# A helical minibinder on the surface of RimM

The binder covered a surface near the C-terminus of RimM, a ribosome maturation factor from Schleiferia thermophila. That surface ran from a group of strands and a tyrosine-bearing loop, across a proline-rich stretch, to a short helix. The 70-residue minibinder faced it with the first and third of its three helices.

Target sequence: MSKSKLIPFGKIIKPHGLNGHVVFKLYNDNLDISNLDHLFIDIGADTLPFLIEYIQTLPKGFKIKFEEFSKLEDTTDIIGREAFLREHDYNRLLQESGVEEIPILEYAAFIENENQPFGKVVSVLENKYQNVIEIAHNSGAQVLVPWVEPFIVSIDHSNKKIIFRLPEGLLDMYLGKKIIGS

Starting binder: SSKEAKQLFILEQLIALYEKIGFPPGKAEEFRRRKDEIVRMLEEKKDPEDVSKALAELMALIFEAMFNRQ

Modelled complex:
Amino acid sequence: MSKSKLIPFGKIIKPHGLNGHVVFKLYNDNLDISNLDHLFIDIGADTLPFLIEYIQTLPKGFKIKFEEFSKLEDTTDIIGREAFLREHDYNRLLQESGVEEIPILEYAAFIENENQPFGKVVSVLENKYQNVIEIAHNSGAQVLVPWVEPFIVSIDHSNKKIIFRLPEGLLDMYLGKKIIGS
Amino acid sequence: SSKEAKQLFILEQLIALYEKIGFPPGKAEEFRRRKDEIVRMLEEKKDPEDVSKALAELMALIFEAMFNRQ
């Protein structure tokens, strides 16, 4: 099966008890995951969905019972593995939790069809109508890109890359004060 | 605030880029007029959400004009 776009969500840390529960560490602690009904877990050759029976909050993370697990041995293959959500489920969870964090900080920024990054995301300025992505250009210049669908070709969370298609000359405007006639 | 100032900075760069590439001069003037109206909203301390919305809407119009200038 071809993979859909998956967002890193957390990690299965260790078994919890003898009855098939695990300790889960959530990457974005601001999310309310109490009603979450599934996770995708990277088991090496594939990333597969696992249905959640219930979640209980722990002092450091969460106890998760998966529907198909009933004993310690059932958890062996998922311990230490990274967990994911599909992008639309992750975005719905953000909205339901009232959290507007966008997990692209430190991502390498590329122009479409270029194999070298032009900079790195250092901040995202959040507001209700338009987020603004702040990028440290390789030259040290600050580049500001509005978060709009036409400008964002893709976000590759696995490789921590964000790929832009920007209006021709926009980057040069941020940089153009340094280059005359070259 | 800081967010609106950065939106405005982006908007000014887009307008300057539009003017540099030489497409309809009346259109660039219209964008500047609309930008000046939004700056006035900022100076009059209008609701920051209304300012941010106006900035985002104008930016979208400029994007449309840039992509369709061919």
């Amino acid at each position: 099966m071809s993979k859909s776009k998956l967002i890193p969500f957390g990690k299965i840390i260790k078994p919890h008890g003898l009855n098939g529960h695990v300790v889960f560490k959530l990457y974005n602690d601001n999310l309310d995951i109490s009603n979450l009904d599934h996770l995708f877990i990277d088991i090496g050759a594939d990333t597969l969905p696992f249905l959640i029976e219930y979640i209980q909050t722990l002092p450091k993370g969460f106890k998760i019972k998966f529907e198909e697990f009933s004993k310690l041995e059932d958890t062996t293959d998922i311990i230490g593995r990274e967990a994911f959500l599909r992008e639309h489920d992750y975005n719905r969870l953000l909205q339901e939790s009232g959290v507007e964090e966008i997990p692209i900080l430190e991502y390498a920024a590329f122009i479409e069809n270029e194999n070298q990054p032009f900079g790195k995301v250092v901040s995202v300025l959040e507001n209700k109508y338009q987020n603004v992505i702040e990028i440290a250009h390789n030259s040290g210049a600050q580049v500001l890109v509005p978060w709009v669908e036409p400008f964002i070709v893709s976000i590759d969370h696995s490789n921590k890359k964000i790929i832009f298609r920007l209006p021709e000359g926009l980057l040069d405007m941020y940089l153009g004060k340094k280059i005359i006639g070259s | 605030s800081s967010k609106e100032a950065k939106q405005l900075f982006i908007l000014e760069q887009l307008i300057a880029l539009y003017e540099k590439i030489g497409f309809p001069p009346g259109k660039a003037e219209e964008f500047r007029r609309r930008k000046d109206e939004i700056v006035r909203m900022l100076e009059e301390k209008k609701d920051p959400e209304d300012v941010s919305k106006a900035l985002a809407e104008l930016m979208a119009l400029i994007f449309e004009a840039m992509f369709n200038r061919q």

Every structure and outcome described here came from computation, not from measurement. Each candidate was built from the baseline, the best design up to that point, and compared with it.

## The two contact helices

The K6V candidate's affinity for the target was estimated to be close to that of the starting design. In helix 1, the binder's Lys6 had lain against the target's Leu125 and Leu144 and formed a salt bridge with Glu134. Valine gave up the bridge and rested on Leu125 and Val132, while the binder's Glu49 gained a bridge to the target's Lys128. The original charge pair seemed dispensable, and the baseline stayed as it was.

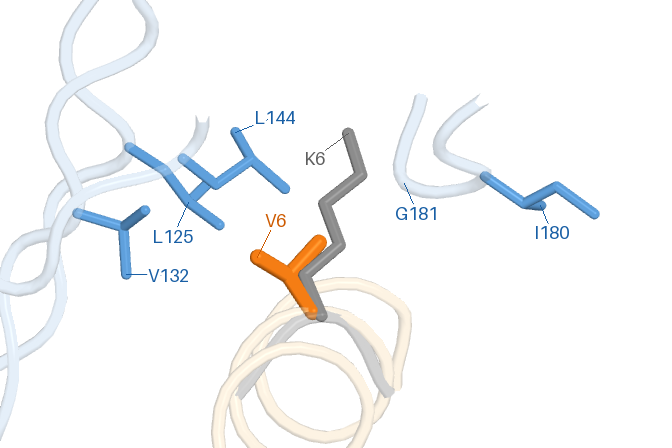
K6V near the target's Leu125, Val132 and Leu144, with the old binder laid onto the new pose, the old side chain gray, the new one orange and target residues blue. The close-ups each come from a single predicted structure, whose polar contacts are dashed; the discussion ignores those that don't recur across predictions.

Q13K and I21K together were predicted to make binding stronger. Gln13 had rested on the target's Tyr174; lysine kept that contact, reached Met173 and hydrogen-bonded to its backbone. Further along helix 1, Ile21 had made no steady contact, whereas Lys21 formed a salt bridge and a backbone hydrogen bond with the target's Glu168. Lysine's long, flexible chain can lie on nonpolar groups while its amine reaches an oxygen, which plausibly suited both sites. Their separate contributions were unknown, and both changes entered the baseline.

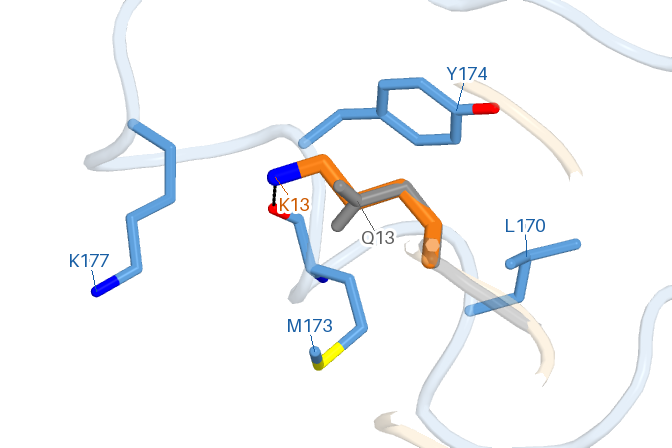
Q13K beside the target's Leu170, Met173 and Tyr174, with the old binder laid onto the new pose.

F63V was predicted to enhance affinity greatly. In helix 3, Phe63 had touched the target's Pro146, Val148 and Phe151. Valine kept Val148 and Phe151 but exchanged Pro146 for Pro150. In helix 1, Gln7 now reached the target's Gln130 and Leu17 reached Pro167, although Lys13 lost its hydrogen bond. The smaller side chain may have let the whole binder settle more comfortably. This single change was carried forward.

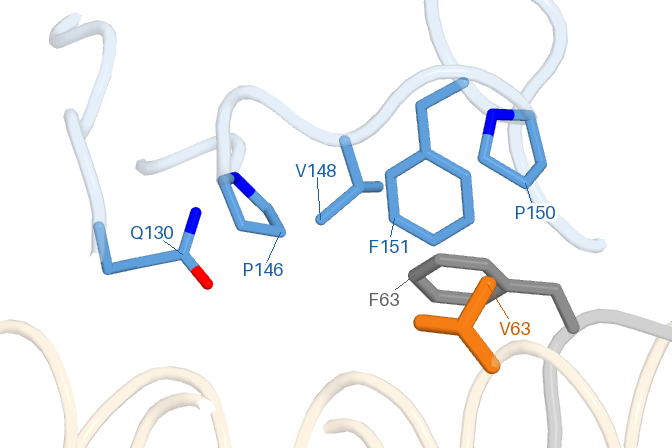
F63V among the target's Pro146, Val148, Pro150 and Phe151.

K6R with K53E yielded a looser binder in the model and was set aside. Arg6 touched the target's Leu125 and Leu144 just as lysine had, and in helix 3 Glu53 replaced lysine against Tyr129. The losses lay elsewhere: the binder's Glu49 left Lys128 and Tyr129, and Lys21 lost its hydrogen bond to Glu168. A new negative charge one turn from Glu49 might have repelled it, but neither change was tested alone.

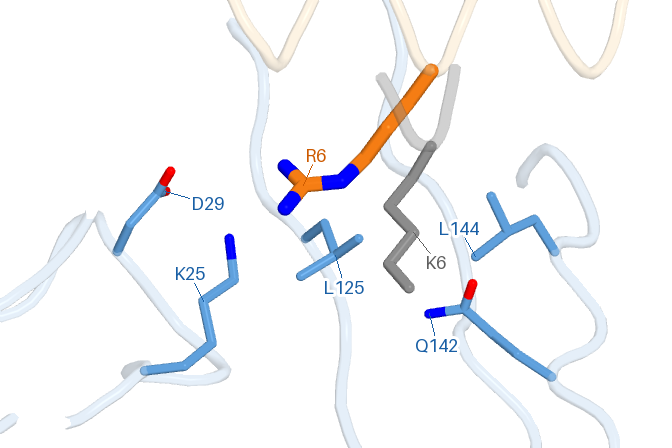
K6R near the target's Leu125, Gln142 and Leu144.

## The middle of helix 1 and its surroundings

L17Q with D47S was predicted to weaken binding severely. Leu17 had nestled against the target's Pro167, Gly169, Leu170 and Met173. Glutamine hydrogen-bonded to the backbone of Glu168 but lost Pro167 and Leu170, and the binder's Lys21 lost its packing and hydrogen bond with Glu168. Position 47, in a binder loop, had no steady contact before or after. The likelier cause was therefore a polar amide in a nonpolar site that leucine had fitted well. Neither change was kept.

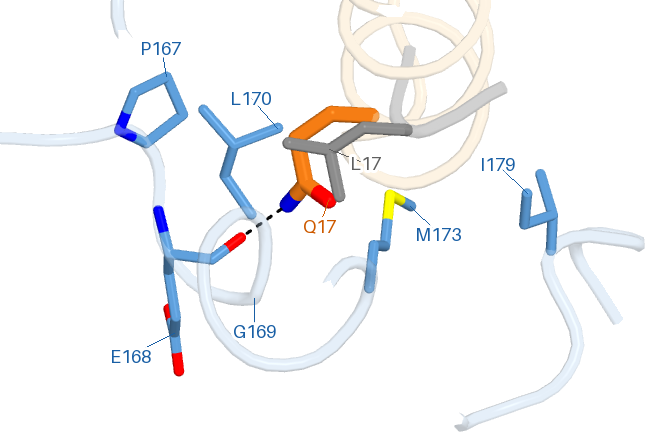
L17Q beside the target's Pro167, Glu168, Gly169, Leu170 and Met173.

The candidate carrying L17G and K53A was predicted to associate far less readily than the baseline. It could not be placed reliably on the target, so its contacts were unknown. Glycine removed the side chain that had covered the target's Leu170 and Met173, and it also tends to destabilize helices. Alanine shortened the side chain that had rested on Tyr129. Either loss could have contributed, and the baseline was retained.

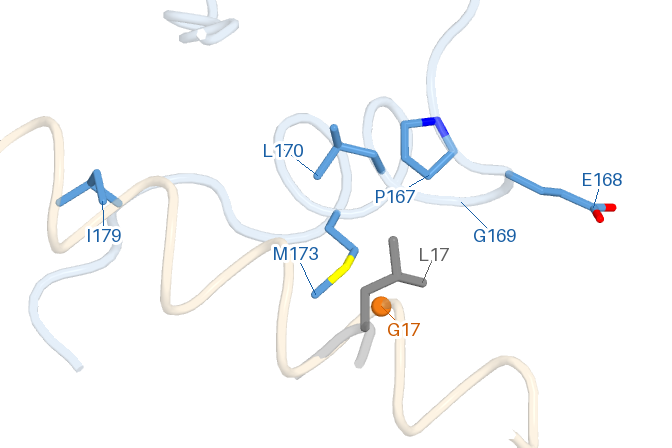
L17G at the site formed by the target's Pro167, Gly169, Leu170 and Met173.

With L14I and L17N, affinity was estimated to be far below the baseline's, and again no dependable arrangement emerged. Leu14 had touched the target's Phe151 and Leu170, one helical turn from Leu17. Isoleucine branches closer to the backbone than leucine, and asparagine is short and polar, so the pair probably disrupted a continuous nonpolar face. Both were discarded.

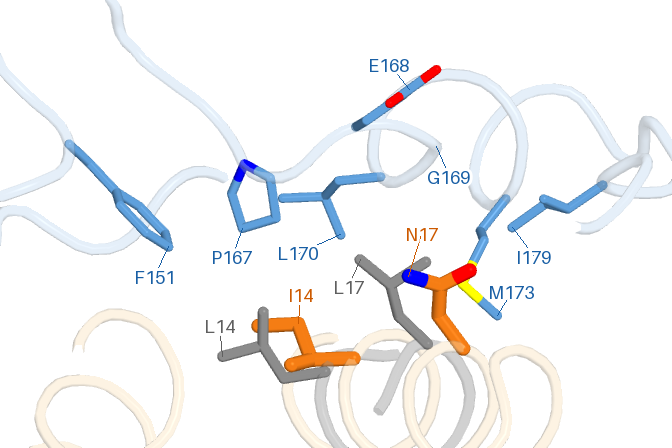
L17N and L14I near the target's Phe151, Leu170 and Met173, with the variant laid onto the earlier design's pose.

K13W and E49Q would, by prediction, make binding much weaker. Tryptophan touched the target's Met173 in place of lysine's contact with Tyr174. Meanwhile, the binder's Leu14 lost Leu170, and Leu17 lost Pro167 and Met173, suggesting that the bulky ring displaced helix 1. In helix 3, Glu49 had formed a salt bridge with the target's Lys128 and a hydrogen bond with Tyr129; neutral glutamine only grazed them. With two regions disturbed, the cause could not be assigned, and the baseline stood.

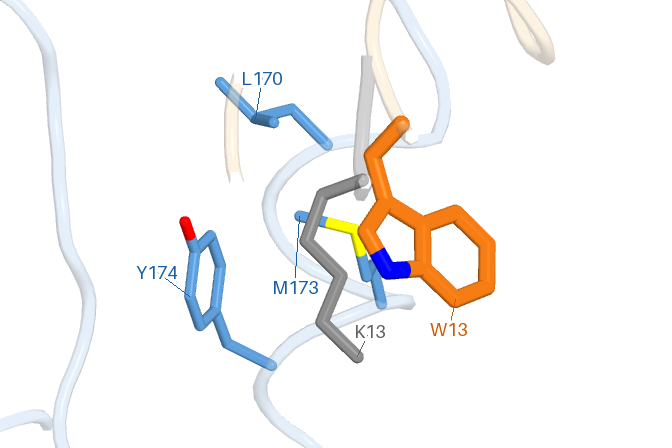
K13W beside the target's Leu170, Met173 and Tyr174.

K3R with K13E was predicted to reduce affinity and was not adopted. Near the start of helix 1, Arg3 preserved lysine's hydrogen bond to the backbone of the target's Glu126, while its packing shifted to Asn127. Glu13 lost Tyr174 and hardly reached Met173, and Lys21 lost its hydrogen bond to Glu168. Glutamate is shorter than lysine and cannot donate a hydrogen bond to a backbone carbonyl, making it the more plausible cause.

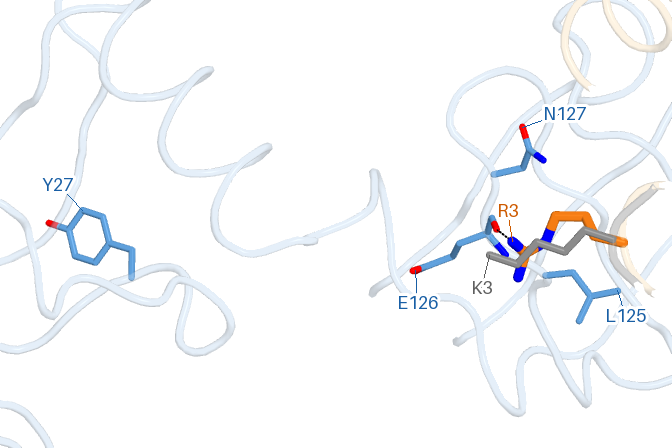
K3R near the target's Leu125, Glu126 and Asn127.

L17F with M66Y yielded a far looser binder in the calculation, with no trustworthy placement on the target. Leu17 in helix 1 and Met66 in helix 3 had both touched the target's Pro167, and two rigid rings may have crowded that region. Every replacement of Leu17, whether polar, tiny or aromatic, had now accompanied a large predicted loss, although always with a second change. The baseline kept both residues.

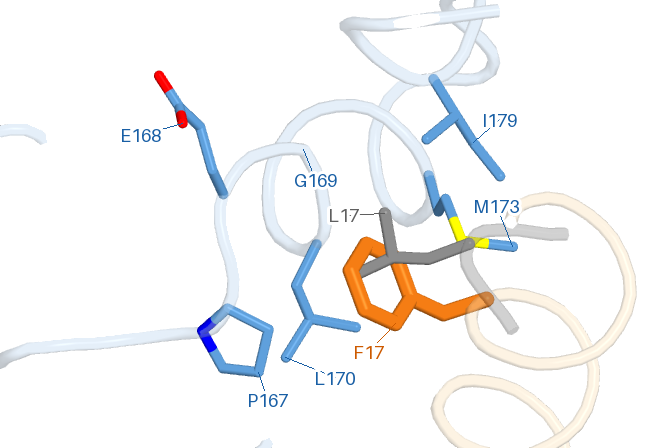
L17F at the target's Pro167, Gly169, Leu170 and Met173.

Q7R with L14I was predicted to weaken binding sharply and went no further. Gln7 had rested on the target's Gln130; arginine hydrogen-bonded to that residue's backbone and lay against Asn127 and Val132. Ile14 kept Phe151 but lost Leu170, and Lys21 lost its packing and hydrogen bond with Glu168. Both candidates containing L14I had fared badly, which suggested, without proving, that leucine's shape mattered there.

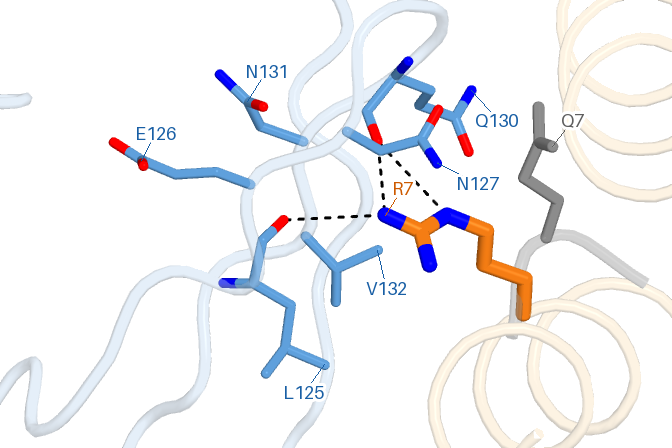
Q7R among the target's Asn127, Gln130 and Val132.

## The ends and edges of the interface

The E49D candidate was predicted to associate about as readily as the baseline. The shorter aspartate still touched the target's Tyr129 but lost glutamate's hydrogen bond to it and the salt bridge with Lys128. The binder's Lys21 also stopped packing against Glu168. Water competes for polar groups at an interface's edge, which could explain why these losses cost so little. Glu49 was retained.

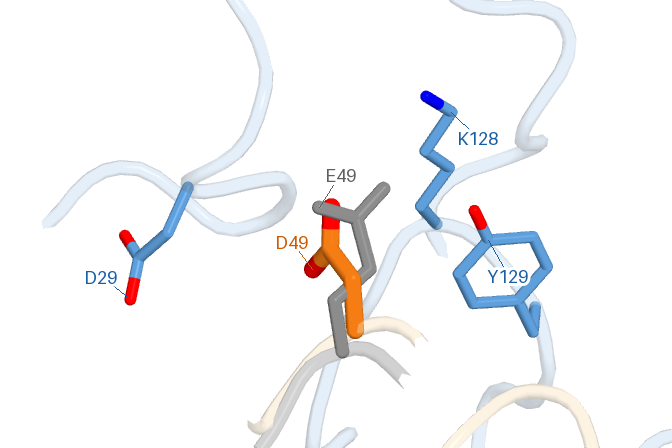
E49D beside the target's Lys128 and Tyr129.

With K3I and F67M, affinity was estimated to be higher than the baseline's. Lys3 had touched the target's Glu126 and hydrogen-bonded to its backbone. Isoleucine gave up the bond but spread across Leu125, Glu126, Asn127 and Val132. At the end of helix 3, methionine kept phenylalanine's contacts with Pro150 and Phe151 and extended to Arg165 and Pro167, while the binder's Leu17 lost Pro167. Broader packing by a branched side chain at one end and a flexible one at the other probably helped, though their shares were unknown. Both changes joined the baseline.

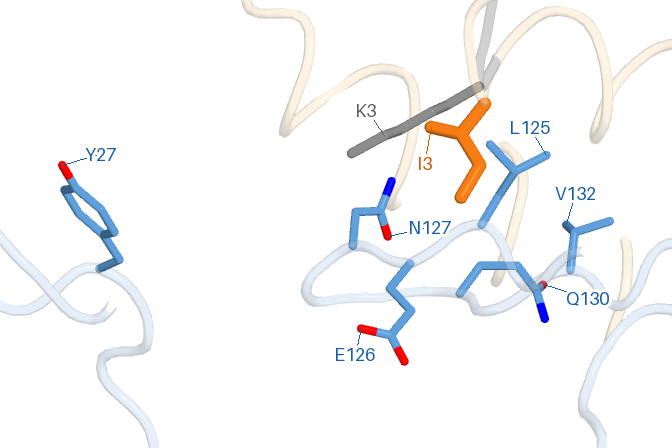
K3I against the target's Leu125, Glu126, Asn127 and Val132.

A16S was predicted to make no real difference to binding. In helix 1, alanine and serine alike only brushed the target's Met173, so the added hydroxyl apparently had little to gain or disturb. Ala16 remained.

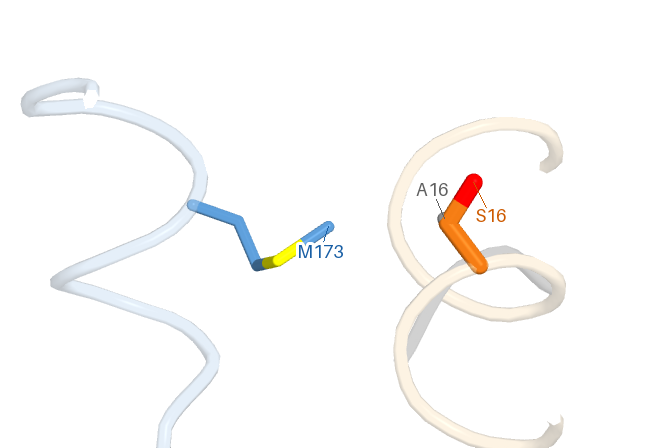
A16S near the target's Met173.

Q7L with S52G was predicted to preserve affinity. Leu7 kept glutamine's contact with the target's Gln130 and added Val132. In helix 3, glycine lost serine's hydrogen bond to Asn127 and scarcely touched the target. The binder's Phe9 also left Leu144, and Ala56 left Gln130. Gains and losses may have cancelled, or all may have been minor; the baseline was unchanged.

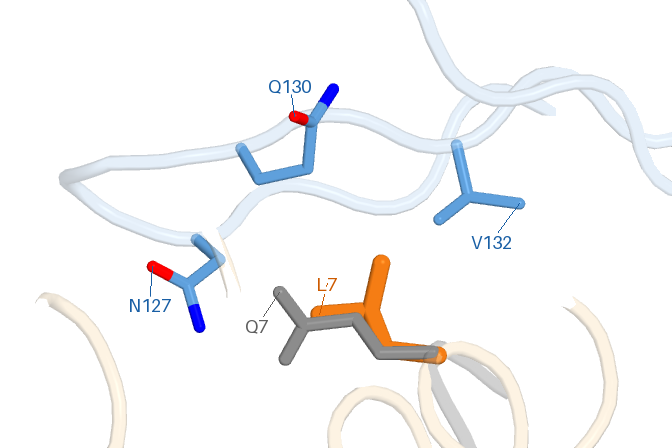
Q7L beside the target's Asn127, Gln130 and Val132.

F9I with I10S yielded a binder computed to be roughly equivalent to the baseline, and neither change was kept. Ile9 retained phenylalanine's contact with the target's Leu144 but lost Tyr174. Ile10 had covered Val132, Leu144 and Pro146, whereas serine hydrogen-bonded to the backbone of Leu144. The binder's Ile3 also lost Val132. The new bond may have compensated, but the contacts did not fully explain why so much packing could be spared.

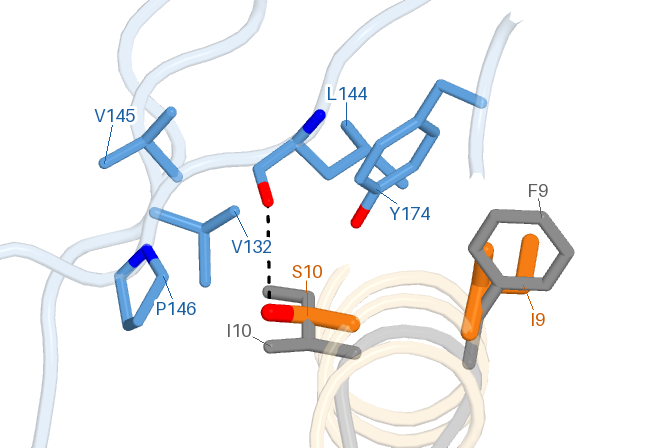
I10S and F9I near the target's Val132, Leu144, Pro146 and Tyr174.

K13F with A56L was predicted to weaken binding greatly. Phe13 kept the target's Met173 and Tyr174 and added Leu170, but it could not form the hydrogen bond to the Met173 backbone that lysine had regained in this baseline. In helix 3, Leu56 touched Tyr129 and Gln130, as alanine had. The contacts alone did not account for so large a drop, though extra bulk at either position might have strained the fit. Both changes were dropped.

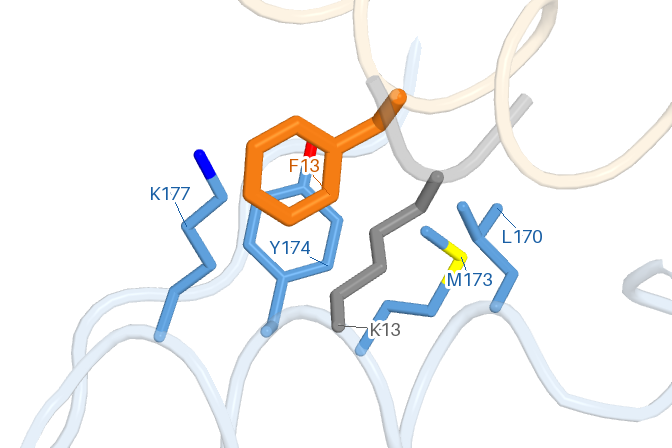
K13F against the target's Leu170, Met173 and Tyr174.

The candidate with E30D and E49D was predicted to associate about as readily as the baseline. Position 30, in helix 2, had no steady target contact with either side chain. Glu49 had only rested on the target's Tyr129 in this baseline, and aspartate added a hydrogen bond to it. As before, the length of this acidic side chain seemed to matter little, and the baseline was kept.

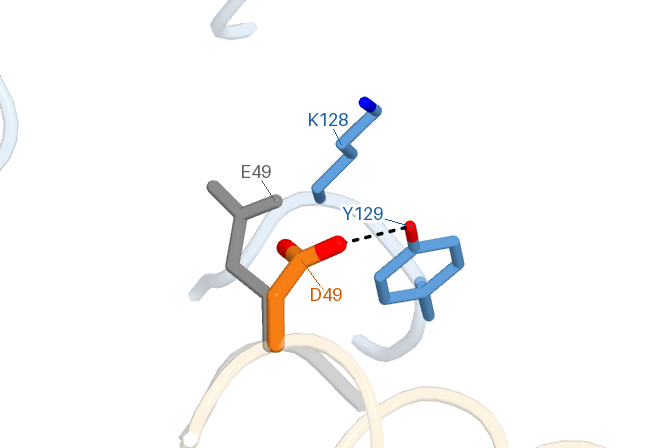
E49D near the target's Lys128 and Tyr129.

## The whole interface

The best design carried K3I, Q13K, I21K, F63V and F67M. It was predicted to bind far more strongly than the starting design, with a confidently modelled interface.

Final binder: SSIEAKQLFILEKLIALYEKKGFPPGKAEEFRRRKDEIVRMLEEKKDPEDVSKALAELMALIVEAMMNRQ

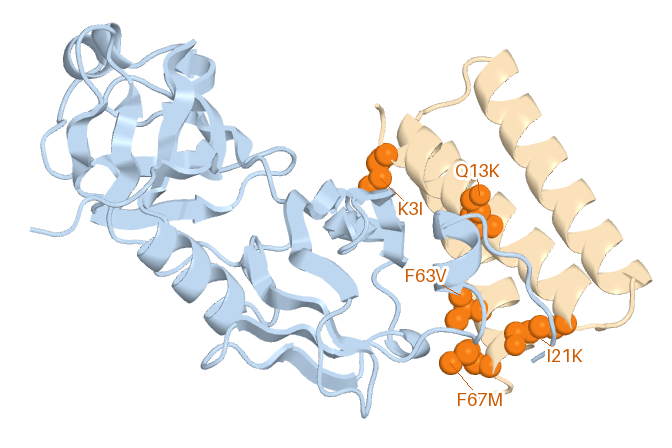
The final complex, with the target pale blue, the binder pale orange and the side chains that differ from the start shown as orange spheres.

The predictions favored two helices presenting closely fitted, mostly aliphatic side chains. On helix 1, they favored leucines at positions 14 and 17 over the target's Leu170 region, flanked by lysines at 13 and 21 that could reach the backbones of Met173 and Glu168. On helix 3, the clearest preference was for a small valine at 63, against the target's Val148, Pro150 and Phe151. Isoleucine at 3, over the target's Leu125 and Val132, and methionine at 67, reaching Arg165 and Pro167, were favored as a pair.

Binder positions 6, 9, 10, 16, 30 and 52 tolerated at least one alternative, and 49 accepted either acid, so individual salt bridges were a poor guide. The predictions argued against phenylalanine at 63 and, on evidence from paired changes, against replacing Leu14 or Leu17 or putting an aromatic or acidic side chain at 13. On this surface, they favored a side chain that fitted over one that merely added bulk or another hydrogen bond.